Side-chain variants of an antibody Fv against a clostridial RidA family protein

The surface covered by the antibody Fv on its target, a RidA family protein from Clostridia, combined a helical face with nearby strands and loops. It was rich in charged side chains, with small hydrophobic and aromatic patches between them. All structures and binding effects described here were predicted by computation, and none was measured in an experiment.

The target sequence was: MDMINRYECNGLYARVVEHNGILYFAGRTCGDYEKIEDQTRGILKIIEDTLEAHNSDKRHILRAQIFLKDIARDYQPMNEVWKSWIEPGYEPARVTVQASLAREHSLIEIVVTAVTKEANEE

The starting design was: VH: QVQLQESGPGLVKPSETLSLTCTVSGFPANNYVVHWVRQAPGKGLEWLGVIGVKGSTTYNTPFTSRLTISVDTSKNQFSLKLSSVTAADTAVYYCARKDATLLLHWGQGTLVTVSS VL: EIVLTQSPDFQSVTPKEKVTITCRASQSIEIFLHWYQQKPDQSPKLLIKHASALQSGIPSRFSGSGSGTDFTLTINSLEAEDAATYYCQQNNKKLLTFGQGTKLEIK

Residues were numbered sequentially along each chain, without an antibody numbering scheme, and binder residues are marked VH or VL. Each mutant was made from the best design at that point, called the parent, and was compared with it.

The first mutant changed VL asparagine 91 to serine in CDR-L3, where the asparagine had formed a backbone hydrogen bond with target Lys45. With this edit, predicted affinity fell. The complex could not be modelled reliably, so the cause was uncertain, although the shorter serine may have supported the loop less well.

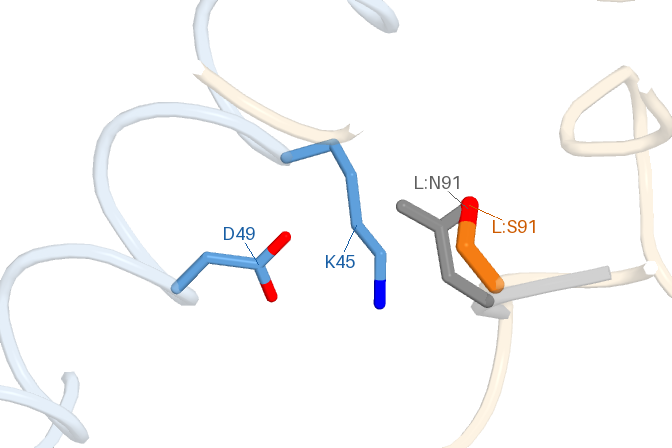
VL asparagine 91 to serine, with the old side chain in gray, the new one in orange, and target Lys45 and Asp49 in blue. In every panel, a dashed line is a polar contact in that particular model; the text goes by what most predictions agree on, which may be fewer bonds.

In CDR-H3, VH alanine 100 to tyrosine enlarged a residue that had only grazed target Arg15 and Arg28. The edit was predicted to be a large setback. No dependable binding geometry emerged, and a plausible inference was that the ring did not fit beside the two arginines.

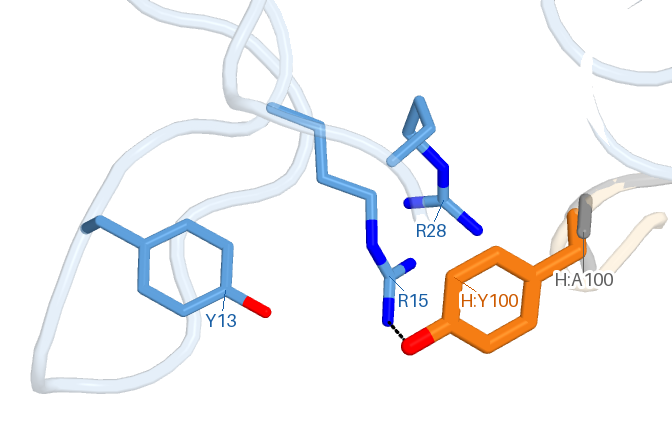
VH alanine 100 to tyrosine, with target Tyr13, Arg15 and Arg28.

The next mutant carried VL lysine 49 to glutamine. This framework lysine had made a salt bridge with target Asp32 and a backbone hydrogen bond with target Tyr33. The prediction was for greatly reduced binding. The placement of the Fv became uncertain, suggesting that a neutral amide could not replace the positive charge facing the aspartate.

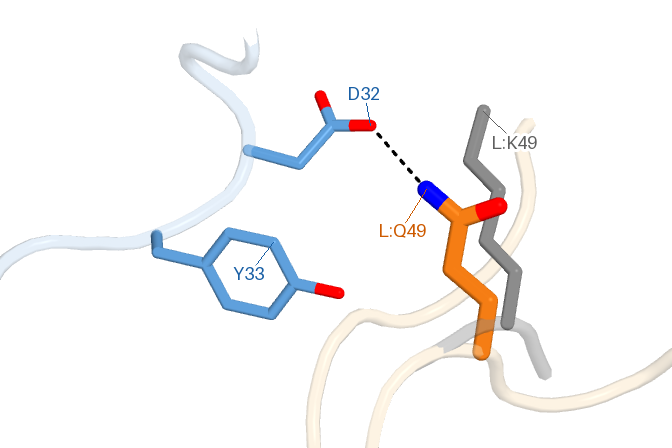
VL lysine 49 to glutamine, with target Asp32 and Tyr33.

VH threonine 101 to histidine was combined with VL serine 52 to phenylalanine. The CDR-H3 threonine had rested against target Lys45, Ile46 and Asp49, while the CDR-L2 serine had brushed target Tyr33. For this mutant, modelled binding deteriorated. Its contacts could not be assigned with confidence, and either larger side chain might have crowded the interface.

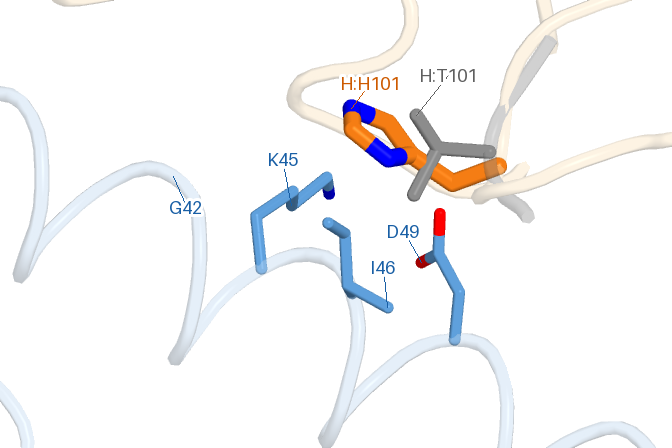
VH threonine 101 to histidine, with target Gly42, Lys45, Ile46 and Asp49.

VH valine 33 to tyrosine altered a CDR-H1 residue that had sat against Ala53 on the target helix. Computed affinity fell sharply. No trustworthy arrangement of the complex was obtained, perhaps because a space suited to valine could not hold an aromatic ring.

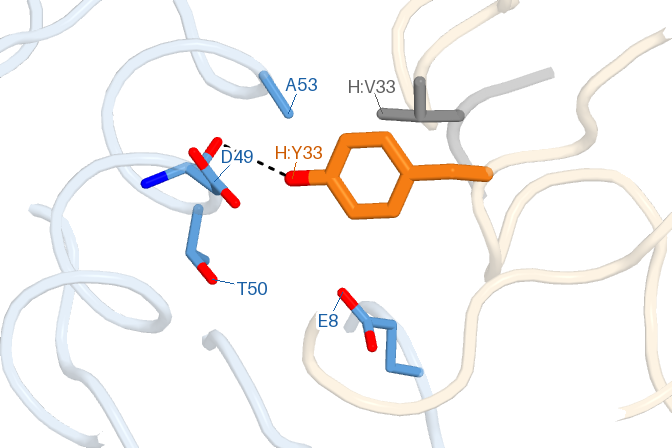
VH valine 33 to tyrosine, with target Glu8, Asp49, Thr50 and Ala53.

In CDR-L2, VL alanine 53 to aspartate replaced a residue lying against target Asp32 and Tyr33. The model judged this a severe setback. It did not settle on a binding mode, but repulsion between the new carboxylate and target Asp32 was a reasonable explanation.

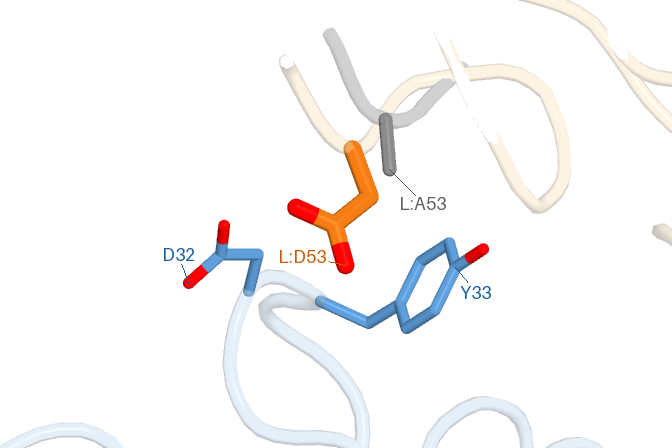
VL alanine 53 to aspartate, with target Asp32 and Tyr33.

Another mutant paired VH asparagine 31 to glutamine with VH threonine 101 to serine. The CDR-H1 asparagine had contacted target Tyr7, and the threonine had contacted target Lys45, Ile46 and Asp49. The prediction was for enhanced binding, and this mutant replaced the starting design as the parent. VH Gln31 kept the Tyr7 contact and hydrogen-bonded to the target backbone at Arg6, Glu8 and Cys9, presumably helped by its longer reach. VH Ser101 lay against target Asp49 and formed a hydrogen bond with it. Either edit, or both, could have produced the gain.

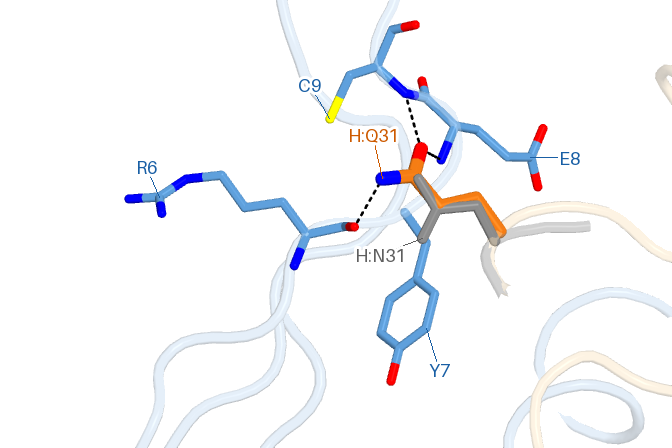
VH asparagine 31 to glutamine, with target Arg6, Tyr7, Glu8 and Cys9.

VH lysine 54 to leucine was then tested with VL serine 52 to threonine. The CDR-H2 lysine had formed a salt bridge with target Glu18, and the serine had scarcely reached target Tyr33. Modelled binding persisted essentially unchanged, and the parent was retained. VH Leu54 leaned on target His54, VL Thr52 remained marginal, and VH Val53 lost a backbone hydrogen bond with target Ala53. New packing may have offset the lost polar interactions.

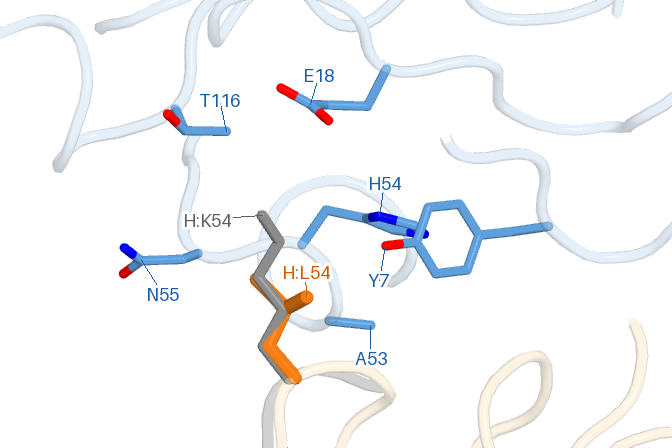
VH lysine 54 to leucine, with target residues including Glu18, Ala53 and His54.

VH glycine 52 to phenylalanine added a side chain in CDR-H2, where the glycine had made only slight contact with target Ala53. Predicted affinity rose, and the edit was carried forward. The ring lay across target Glu52 and Ala53. Covering this part of the helix apparently outweighed the loss of the backbone hydrogen bond between VH Val53 and target Ala53.

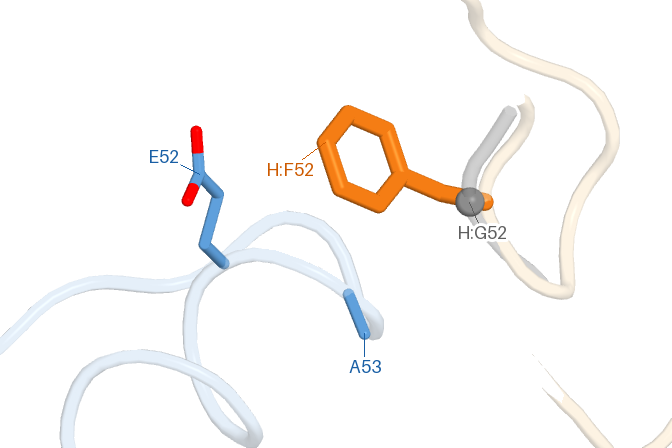
VH glycine 52 to phenylalanine, with target Glu52 and Ala53.

In CDR-L1, VL glutamate 30 to serine shortened a residue just within reach of target Arg41. The edit was predicted to make little difference and was not kept. Serine was equally peripheral, suggesting that the charge had contributed little. VL His50 lost its backbone hydrogen bond to target Tyr33 without evident cost.

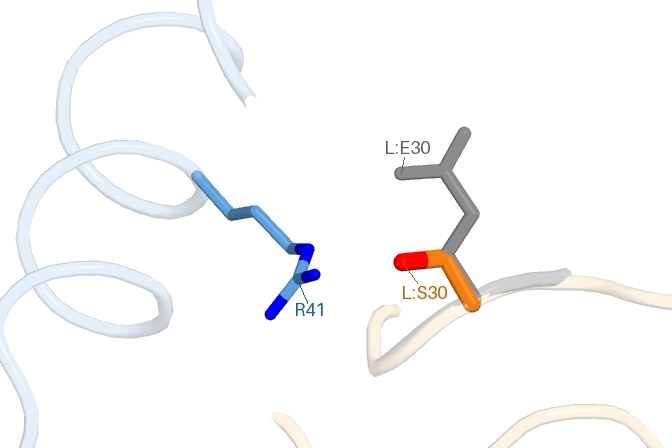
VL glutamate 30 to serine, with target Arg41.

The following mutant carried VH valine 33 to leucine, at the CDR-H1 contact with target Ala53. The prediction was for much weaker binding. Leucine still met Ala53, and VH Gln31 gained packing against target Glu8, so the contacts did not explain the result. Together with the tyrosine mutant, it suggested that this position needed the compact, beta-branched shape of valine.

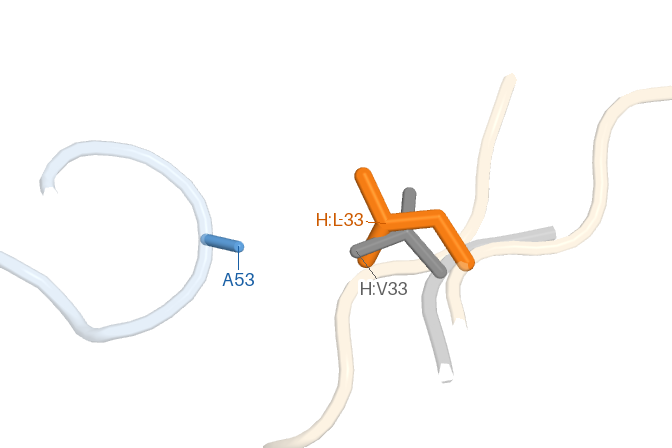
VH valine 33 to leucine, with target Ala53.

VL asparagine 92 to aspartate introduced a negative charge in CDR-L3, where the parent had only a glancing contact with target Lys45. Computed binding stayed about the same, and the edit was set aside. The aspartate also remained at the fringe of Lys45, probably too loosely placed to form a useful salt bridge.

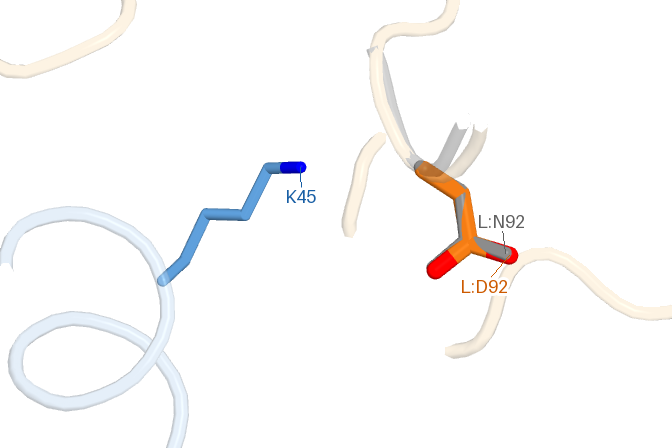
VL asparagine 92 to aspartate, with target Lys45.

Two CDR-H2 edits came together in VH phenylalanine 52 to asparagine and VH valine 53 to phenylalanine. The old ring had covered target Glu52 and Ala53, and the valine had touched target Tyr7 and His54. Predicted affinity held steady, leaving the parent in place. VH Asn52 hydrogen-bonded to the backbone of target Glu52 and contacted Ala53, while VH Phe53 met target Tyr7, Ala53 and His54 and restored the backbone hydrogen bond with Ala53. Elsewhere, VH Gln31 gained a backbone hydrogen bond with target Glu8 and packing against Cys9, VH Lys54 reached target Asn55, and VH Val33 lost its contact with target Ala53. The pair seemed to offer a comparable way of filling the same region.

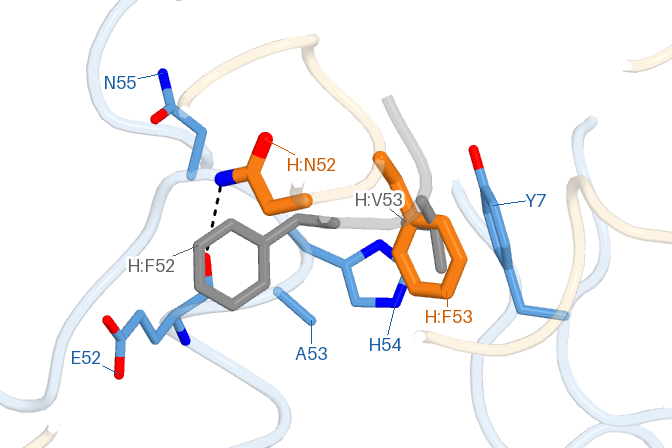
VH valine 53 to phenylalanine and VH phenylalanine 52 to asparagine, with target Tyr7, Glu52, Ala53, His54 and Asn55.

VH phenylalanine 52 to tryptophan enlarged the ring that had lain over target Glu52 and Ala53. This was a predicted setback. Tryptophan retained both contacts, but VH Val33 no longer packed against target Ala53. The bulkier indole may have disturbed that contact without the compensating interactions seen in the preceding mutant.

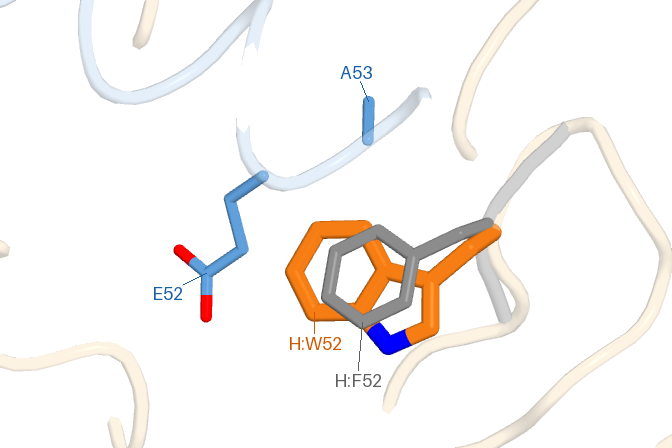
VH phenylalanine 52 to tryptophan, with target Glu52 and Ala53.

In CDR-H3, VH aspartate 99 to glutamate lengthened a residue that had formed a salt bridge with target Arg15 while lying near the like charge of target Glu8. The prediction was for no appreciable effect, and aspartate was retained. Glutamate made no consistent contact with the target, so losing an attraction and a repulsion together may have cancelled out.

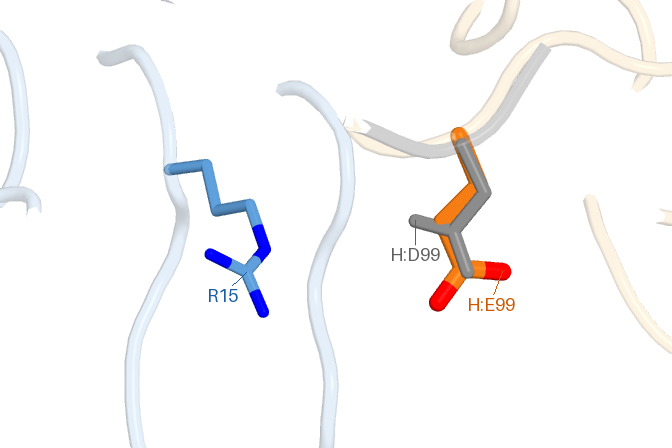
VH aspartate 99 to glutamate, with target Arg15.

VH lysine 98 to glutamine neutralized a CDR-H3 residue that had only skimmed target Asp49. For this mutant, modelled binding improved, and it became the parent. Glutamine touched Asp49 just as lightly, and VL Lys94 lost its packing against target Glu52, so the contacts offered no explanation. An effect on the conformation of the loop was possible.

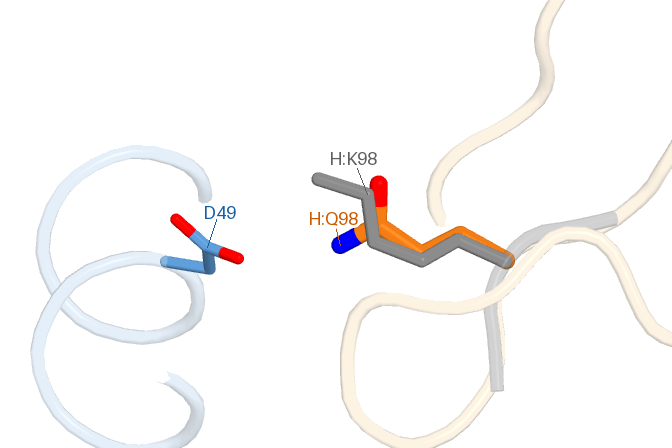
VH lysine 98 to glutamine, with target Asp49.

VH valine 33 to leucine was also combined with VH alanine 100 to leucine. In the parent, these residues had rested against target Ala53 and Ile46, respectively. Predicted affinity fell steeply. VH Leu33 kept the Ala53 contact, and VH Leu100 reached target Arg15 and Arg28 as well as Ile46. The edit at VH 33 had been very damaging alone and could have accounted for the loss, leaving the effect of VH Leu100 unresolved.

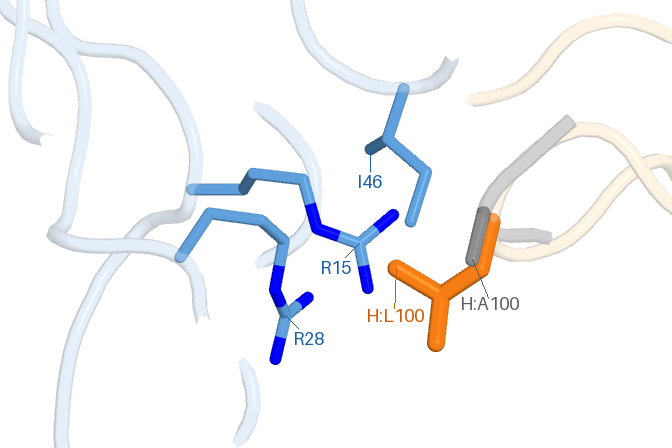
VH alanine 100 to leucine, with target Arg15, Arg28 and Ile46.

The best design overall carried four VH edits: asparagine 31 to glutamine, glycine 52 to phenylalanine, lysine 98 to glutamine and threonine 101 to serine. VL was unchanged. Its interface was modelled with confidence, and its predicted binding was far better than that of the starting design.

Its sequence was: VH: QVQLQESGPGLVKPSETLSLTCTVSGFPANQYVVHWVRQAPGKGLEWLGVIFVKGSTTYNTPFTSRLTISVDTSKNQFSLKLSSVTAADTAVYYCARQDASLLLHWGQGTLVTVSS VL: EIVLTQSPDFQSVTPKEKVTITCRASQSIEIFLHWYQQKPDQSPKLLIKHASALQSGIPSRFSGSGSGTDFTLTINSLEAEDAATYYCQQNNKKLLTFGQGTKLEIK

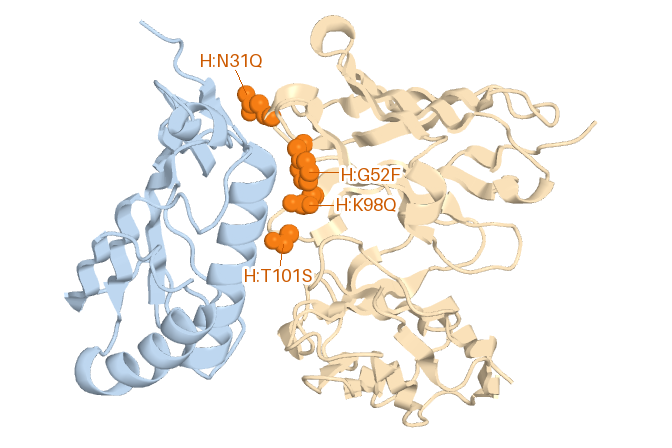
The whole final complex, with the target in pale blue, the binder in pale orange and the side chains that differ from the start as orange spheres.

Against the target helix, the predictions favored a compact valine at VH 33 and a phenylalanine at VH 52 covering target Glu52 and Ala53, although VH Asn52 with VH Phe53 served about as well. They also favored glutamine over lysine at VH 98 and, as a pair, the hydrogen-bonding side chains of VH Gln31 and VH Ser101, directed at the target backbone around Glu8 and at target Asp49. In the other chain, they favored a positive charge at VL 49 and a small, uncharged residue at VL 53 beside target Asp32 and Tyr33, with asparagine at VL 91 near target Lys45. VL 30, VL 92 and VH 99 tolerated the substitutions tried, as did VH 54 and VL 52 when changed together to leucine and threonine. The changes to avoid, by the same predictions, were added bulk at VH 33, tyrosine at VH 100, tryptophan at VH 52, serine at VL 91, loss of the charge at VL 49 and an acidic residue at VL 53.